User: A binder at this site has to cover exposed hydrophobic side chains while satisfying the charged groups and backbone atoms between them. The target is bacteriophage lambda head decoration protein D, from Bilophila, and the binder is a nanobody.

Target sequence: MSKIIVNTEVMGPDFSELVLHELNYEWSREVVTLAASEKELPFGLVLMREAGKYKPLTESTVSEAQKLGGDPIAVLITGLPAGESDQTGTVIRRGAILNGAALKFDASVTTLQAEAKLALSDLGIVIKE

Starting nanobody: QVQLVESGGGLVQAGGSLRLSCAASGSISSVIIMGWYRQAPGKQRELVATINIYDDTIYADSVKGRFTISRDNAKNTVYLQMNSLKPEDTAVYYCRHLTFTGYEQLYYWGQGTQVTVSS

Backbone model:
Amino acid sequence: MSKIIVNTEVMGPDFSELVLHELNYEWSREVVTLAASEKELPFGLVLMREAGKYKPLTESTVSEAQKLGGDPIAVLITGLPAGESDQTGTVIRRGAILNGAALKFDASVTTLQAEAKLALSDLGIVIKE
Amino acid sequence: QVQLVESGGGLVQAGGSLRLSCAASGSISSVIIMGWYRQAPGKQRELVATINIYDDTIYADSVKGRFTISRDNAKNTVYLQMNSLKPEDTAVYYCRHLTFTGYEQLYYWGQGTQVTVSS
Repeated sequence: MSKIIVNTEVMGPDFSELVLHELNYEWSREVVTLAASEKELPFGLVLMREAGKYKPLTESTVSEAQKLGGDPIAVLITGLPAGESDQTGTVIRRGAILNGAALKFDASVTTLQAEAKLALSDLGIVIKE
Repeated sequence: QVQLVESGGGLVQAGGSLRLSCAASGSISSVIIMGWYRQAPGKQRELVATINIYDDTIYADSVKGRFTISRDNAKNTVYLQMNSLKPEDTAVYYCRHLTFTGYEQLYYWGQGTQVTVSS
């Protein structure tokens, strides 16, 4: 399933630290809806799509992200403030090489970060350590 | 078109070792991620390990420390060294290669090789 990818936008030093290479930036990026969050959503945060909206990937949902046919996960490349409304953001969804050290995880992800990286790798996101 | 052939499965006693091989042929220049998956009877297929074009490896927690993924680019072959095998590792093991051609991601699967670990 493919989507129209928003064009290249330079996101400053955080972008170049996280995104080492994009195989085709028109293909790797998607504009998505992030669900309202009481916490700031930082650049590099690993997300999971639930019911058409992206939320932080949590420890309890990592195993769902690993299953074939599970909800897609992605990496946020537009930091977003806390708020009571849904927001629009841009994610890396596929076809990119990311710096593994620059990924961010929700505080709940304490033991399964490697499993989350497996799920990203399954989607064609190369994680360079 | 990529074709993958797994080998090296078999019957082994708990605590033993096996080495699986996945030989790739065809249009392999676009491969960016190689992985091993397994499926036990009645369960969903699960990701075991991946290796990428930089040779960075990622493992499922259930196999970390016991399994090692590696590759030999000269032979176009990916390996899974499985040590300290447990009955819970019994499954059909599948090799998968992921390719990217600039406009699409494609997934190629092997036919699978059976690994059976007896008590």

How do they fit together?

Reply: Every structure and binding effect here is a model's prediction, presumably a reasonable guess, but not a measurement. Numbering runs sequentially along each chain, without an antibody scheme.

The nanobody's CDR1 and CDR2 meet the target strand around V126, framework residues lie against the helix carrying L118 and D122, and CDR3 reaches toward L23, N24 and W27.

User: Each candidate makes replacements in the running best, initially the starting nanobody. What do I32E, Y54S and Y103F do?

Reply: The candidate ranks far lower, with no reliable binding pose. I32 in CDR1 and Y54 in CDR2 both cover target V126, and Y54 also meets I97 and K128. Glutamate and serine plausibly give up that hydrophobic cover. Y103 in CDR3 only grazes the target.

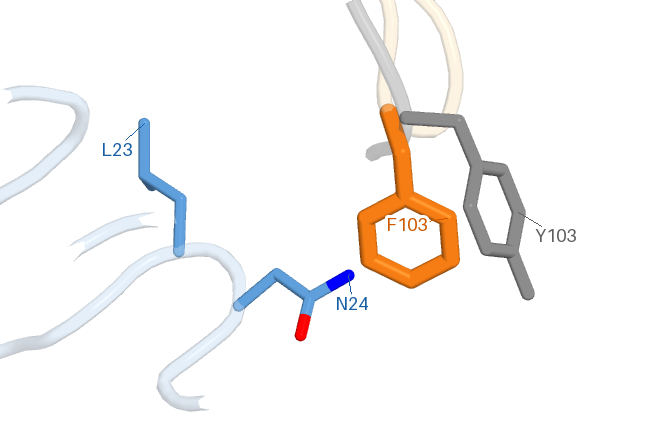
Y103F overlaid on the earlier pose near target L23 and N24, with the old side chain gray, the new orange and target residues blue. Dashes in these pictures mark polar contacts in a single prediction; the text counts only contacts that most of the models share.

User: And D56Y, L98V and Y107Q?

Reply: They are predicted to be very harmful, leaving the placement uncertain. D56 in CDR2 hydrogen-bonds to the target's E129 backbone beside K128, where tyrosine may be too bulky. In CDR3, L98 rests on target G124 and Y107 brushes D122 and L123. Any replacement could be responsible.

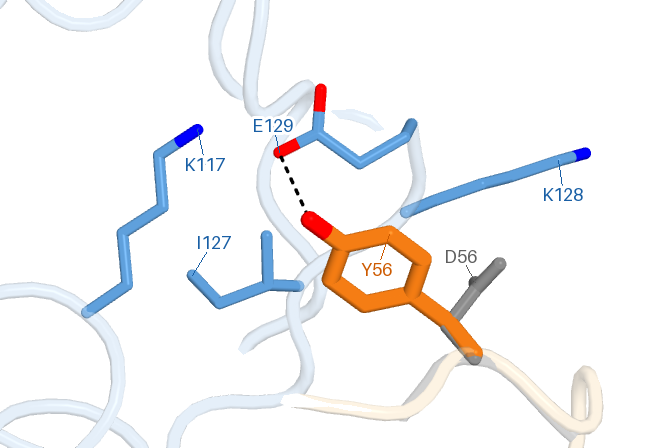
D56Y with target K117, I127, K128 and E129.

User: What about Y54F, Y59I, R96Y and Y103P?

Reply: This scores far below the start and finds no dependable pose. Tyrosine cannot keep the salt bridge from CDR3's R96 to target D122, and proline may constrain that loop. Y54F removes only a hydroxyl, while CDR2's Y59 hardly reaches the target helix.

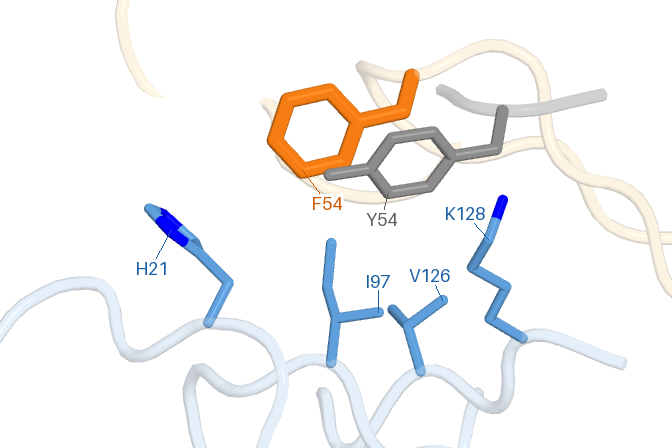
Y54F with target H21, I97, V126 and K128.

User: How do D56N, F100Y and Y103R fare?

Reply: They rank higher and become the running best. In CDR3, F100 lies against target L23 and W27, whereas Y100 sits among H21, L23 and G95 and hydrogen-bonds to the backbone of A96 and G124. R103 adds a hydrogen bond to target N24. N56 keeps the E129 backbone bond, though binder T50 loses its bond to S121. The new polar contacts may explain the gain, but none is tested alone.

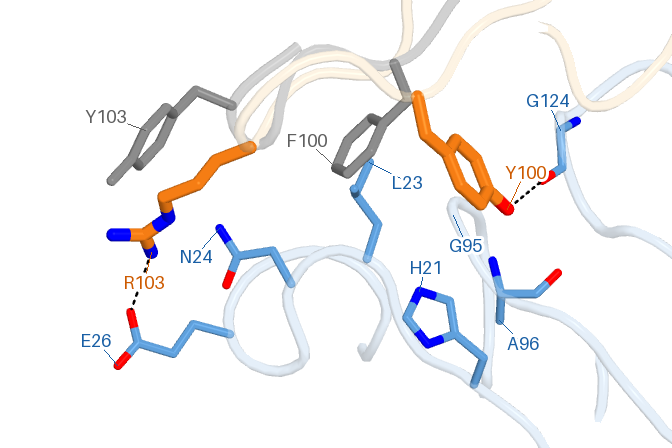
F100Y and Y103R with target H21, L23, N24, G95, A96 and G124.

User: From there, Y54E, R103N and Y107W?

Reply: The candidate scores far below the running best, without a credible pose. Glutamate puts a charge where Y54 covers target I97 and V126, asparagine may not reach N24 as R103 does, and tryptophan adds bulk near D122.

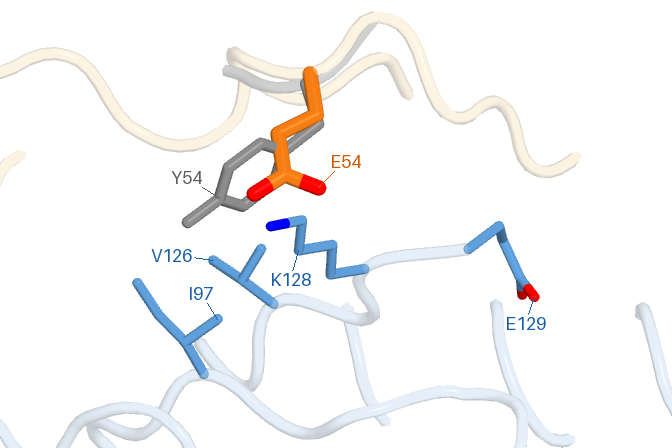
Y54E overlaid on the earlier pose near target I97, V126, K128 and E129.

User: What happens with N52A, I58V, L98D and G102M?

Reply: They rank far lower, and the nanobody docks differently. In CDR2, N52 bonds to the target's I127 backbone and I58 leans on A114, K117 and L118. Afterward, A52 has no lasting contact and V58 only skims D86 and T88. D98 leaves G124, and CDR3's M102 meets target Y25. Shrinking the CDR2 residues and charging position 98 may together undo the original fit.

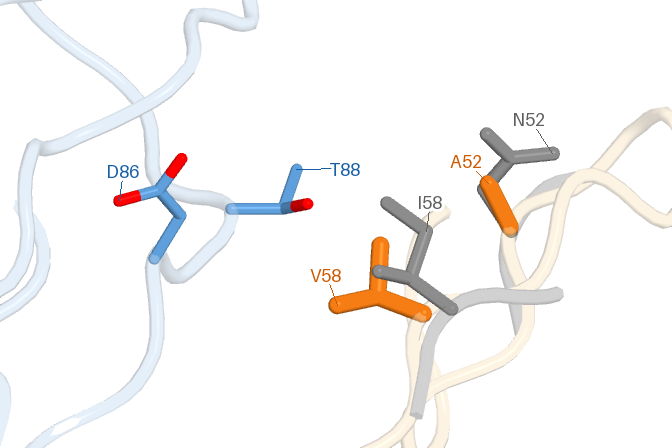
I58V and N52A near target D86 and T88, with the old binder overlaid on the new pose.

User: And I28T, I33E, N56D and Y100F?

Reply: The set is predicted to be helpful and is carried forward. In CDR1, E33 hydrogen-bonds to target S121, which I33 cannot do, and still touches V126. F100 loses the hydroxyl's bonds but nestles among target H21, L23, G95, A96 and I97, while binder Y107 gains bonds to the D122 and G124 backbone. D56 keeps the E129 bond, and position 28 in CDR1 stays clear of the target. The credit cannot be divided.

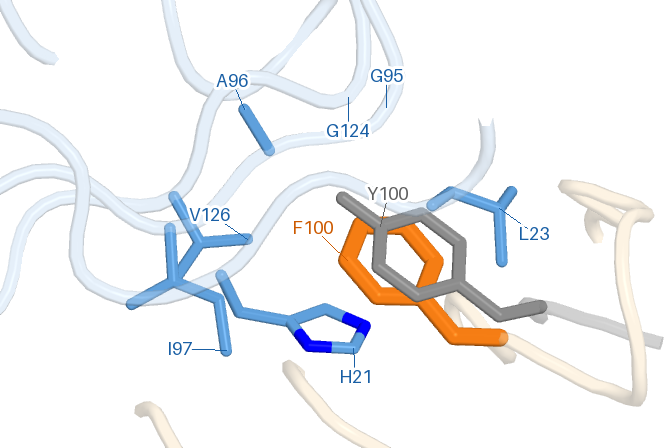
Y100F with target H21, L23, G95, A96 and I97.

User: Next, E33T, D56N, R103K and E104Q?

Reply: These score far below the running best, and the pose shifts. The shorter T33 loses the bond to target S121, and N56 slips from E129, although asparagine holds that bond in an earlier candidate. Q104 in CDR3 has no stable contact. K103 trades target N24 for a salt bridge with E26, and R96 gains one with D122, so added salt bridges do not ensure a better prediction.

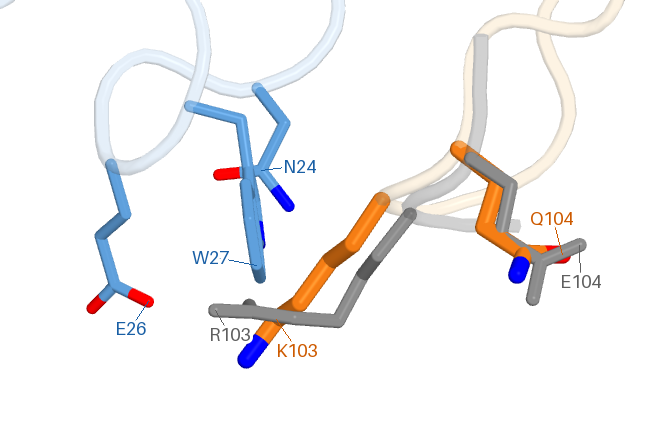
R103K and E104Q near target N24, E26 and W27, with the old binder overlaid on the new pose.

User: What of Y54F, R96A and R103V?

Reply: They are predicted to be strongly harmful, and no pose is trustworthy. Valine cannot make R103's bond to target N24. Y54 here touches K128, and R96 only grazes S121 and D122, so contacts explain little about those replacements.

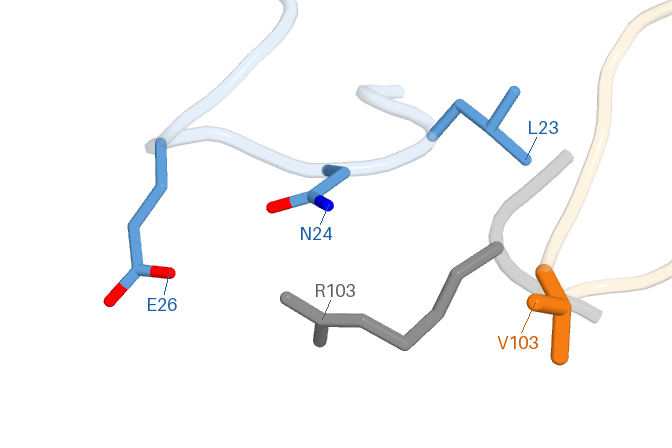
R103V overlaid on the earlier pose near target L23, N24 and E26.

User: How about E33M, Y54F and F100Y?

Reply: Together they are predicted to be harmless, ranking about level, so the running best stays. M33 exchanges the bond to target S121 for close contact with S121, G124 and V126. Y100 regains the A96 and G124 backbone bonds, and F54 still meets K128. The Y54 hydroxyl looks dispensable here, although gains and losses could cancel.

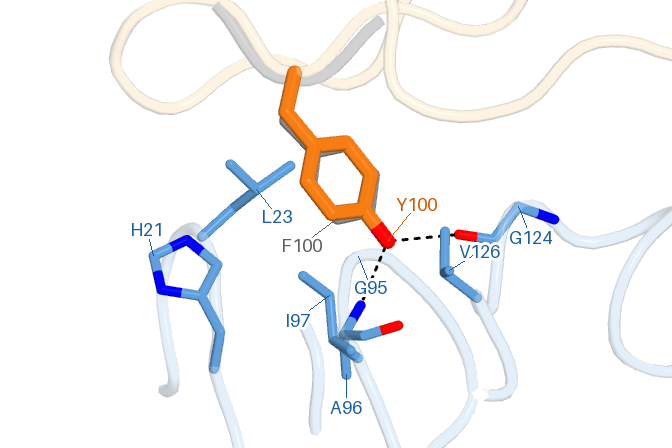
F100Y with target H21, L23, G95, A96, I97 and G124.

User: And I32V, G102E and Y107F?

Reply: This candidate ranks higher and becomes the running best. V32 draws back from target I97 and V126, position 102 still only brushes L23, and F107 gives up the bonds to D122 and G124. R103 also loses its bond to N24. Meanwhile, binder Y54 regains I97, D56 meets K128, and R96 bonds to the S121 backbone. The interface may settle better overall, but the replaced residues' own contacts do not explain the gain.

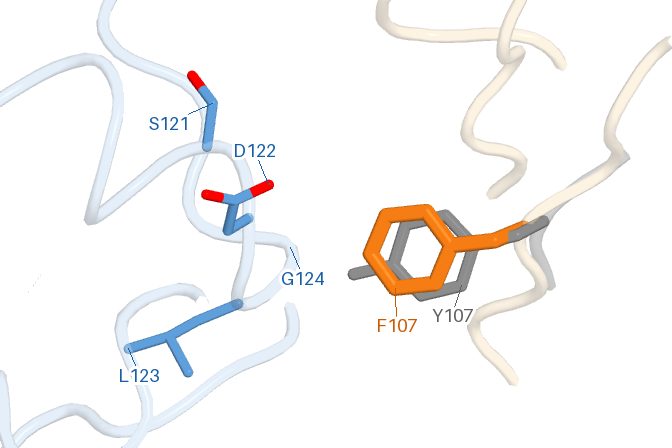
Y107F with target S121, D122, L123 and G124.

User: What do Y54I, D56E, L98I and F107L do?

Reply: They rank far lower, with no convincing placement. Though chemically mild, they change shapes: Y54 loses its ring against target I97 and K128, D56 lengthens beside E129, L98 branches differently over G124, and F107 shrinks near the helix.

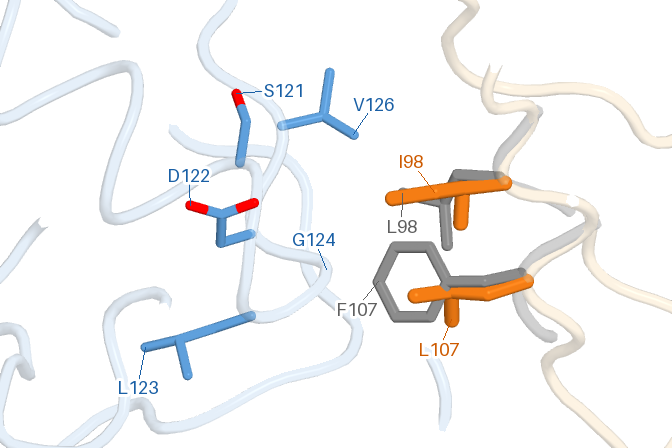
F107L and L98I overlaid on the earlier pose near target S121, D122, L123, G124 and V126.

User: And Y54I with E104L and Q105Y?

Reply: That scores far below the running best and leaves the pose unresolved. Q105 in CDR3 lies against target W27 and bonds to the G95 and L123 backbone, an arrangement tyrosine probably cannot copy. E104 hardly touches L23, but the missing ring at 54 could also matter.

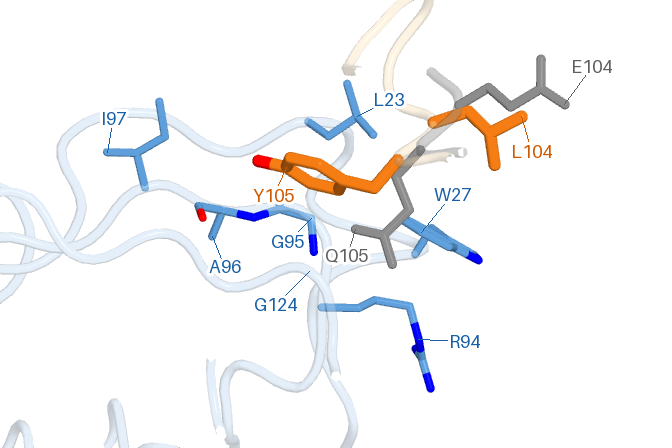
Q105Y and E104L overlaid on the earlier pose near target L23, W27, G95 and G124.

User: What about T50L, D56E, R96Y and F107Y?

Reply: The combination is predicted to be very harmful, with no dependable pose. Leucine may crowd target L118 and S121, which CDR2's T50 just brushes. The backbone bonds from D56 to E129 and R96 to S121 are also at risk. Tyrosine at 107 is tolerated earlier, making it a weaker suspect.

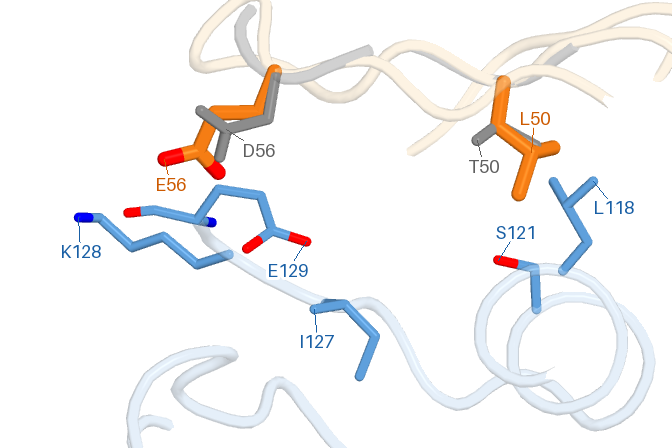
D56E and T50L overlaid on the earlier pose near target L118, S121, K128 and E129.

User: How do Y54I, I58K and Q105R rank?

Reply: Far lower, without a reliable pose. Lysine brings a positive charge to I58's largely hydrophobic seat beside target K117, and arginine may overshoot Q105's backbone partners. The ring at 54 is lost too.

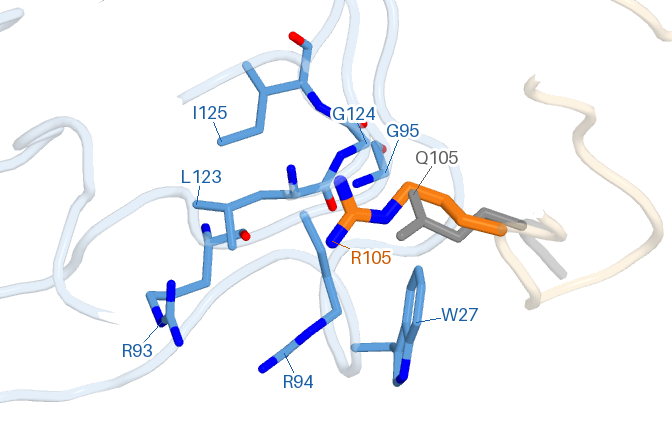
Q105R overlaid on the earlier pose near target W27, R94, G95 and L123.

User: And Y54I, D56F and R103N?

Reply: They score far below the running best, and the docking is uncertain. Phenylalanine has no polar side chain to offer target K128 or E129. R103 now only skims L23 and N24, so the CDR2 replacements seem likelier causes.

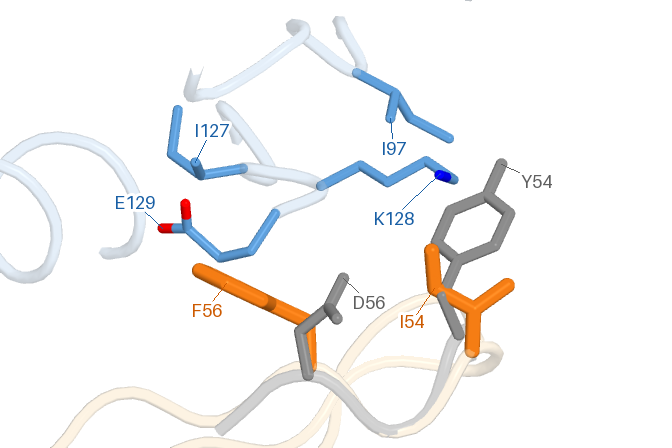
D56F and Y54I overlaid on the earlier pose near target I97, I127, K128 and E129.

User: What about E33M, Y54F, F100Y and Q105E?

Reply: These are predicted to be strongly harmful, with no credible pose. The first three are harmless together in an earlier background, which casts suspicion on Q105E without isolating it. Glutamate lacks the amide that can donate hydrogen bonds to the target's G95 and L123 backbone.

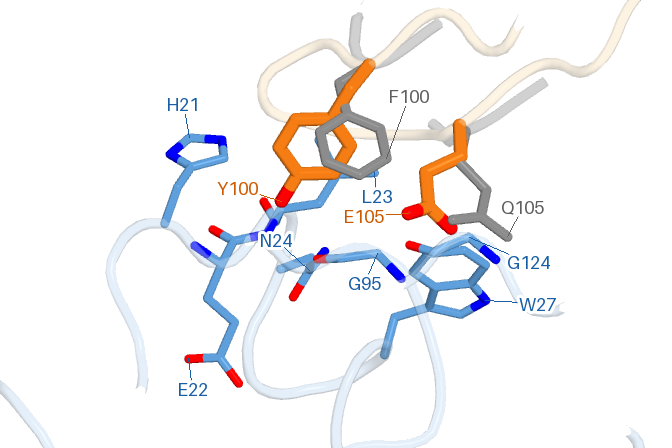
Q105E and F100Y overlaid on the earlier pose near target H21, L23, W27, G95 and G124.

User: Which design is best overall?

Reply: The running best after I32V, G102E and Y107F, which also carries I28T, I33E and Y103R. It ranks far higher than the start, with a confidently predicted interface.

Its sequence: QVQLVESGGGLVQAGGSLRLSCAASGSTSSVVEMGWYRQAPGKQRELVATINIYDDTIYADSVKGRFTISRDNAKNTVYLQMNSLKPEDTAVYYCRHLTFTEREQLFYWGQGTQVTVSS

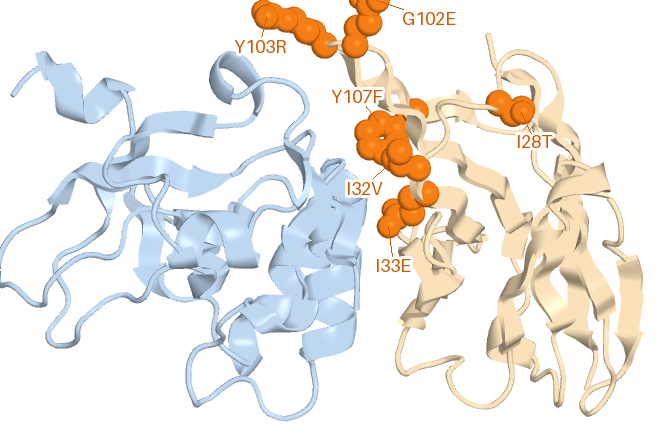
The final complex, with the target pale blue, the binder pale orange and side chains that differ from the start as orange spheres.

User: What does this target want from a binder?

Reply: The predictions favor small polar side chains along the target's I127 to E129 backbone, with N52 and aspartate or sometimes asparagine at 56, beside an aromatic ring at 54 over I97 and K128. On the target helix, they retain hydrophobic L47 and I58 against L118, Y37 bonded to D122, R96 at S121, and D61 at E115 despite the like charges. Position 33 accepts glutamate or a sizable hydrophobic side chain between target S121 and V126. CDR3 supplies L98 over target G124, phenylalanine or tyrosine at 100 against H21 and L23, and Q105's amide at the G95 and L123 backbone.

The predictions disfavor candidates that remove the ring at 54, enlarge 56, or replace N52, I58, R96, L98 or Q105. Those replacements always come with others, so each warning is an inference.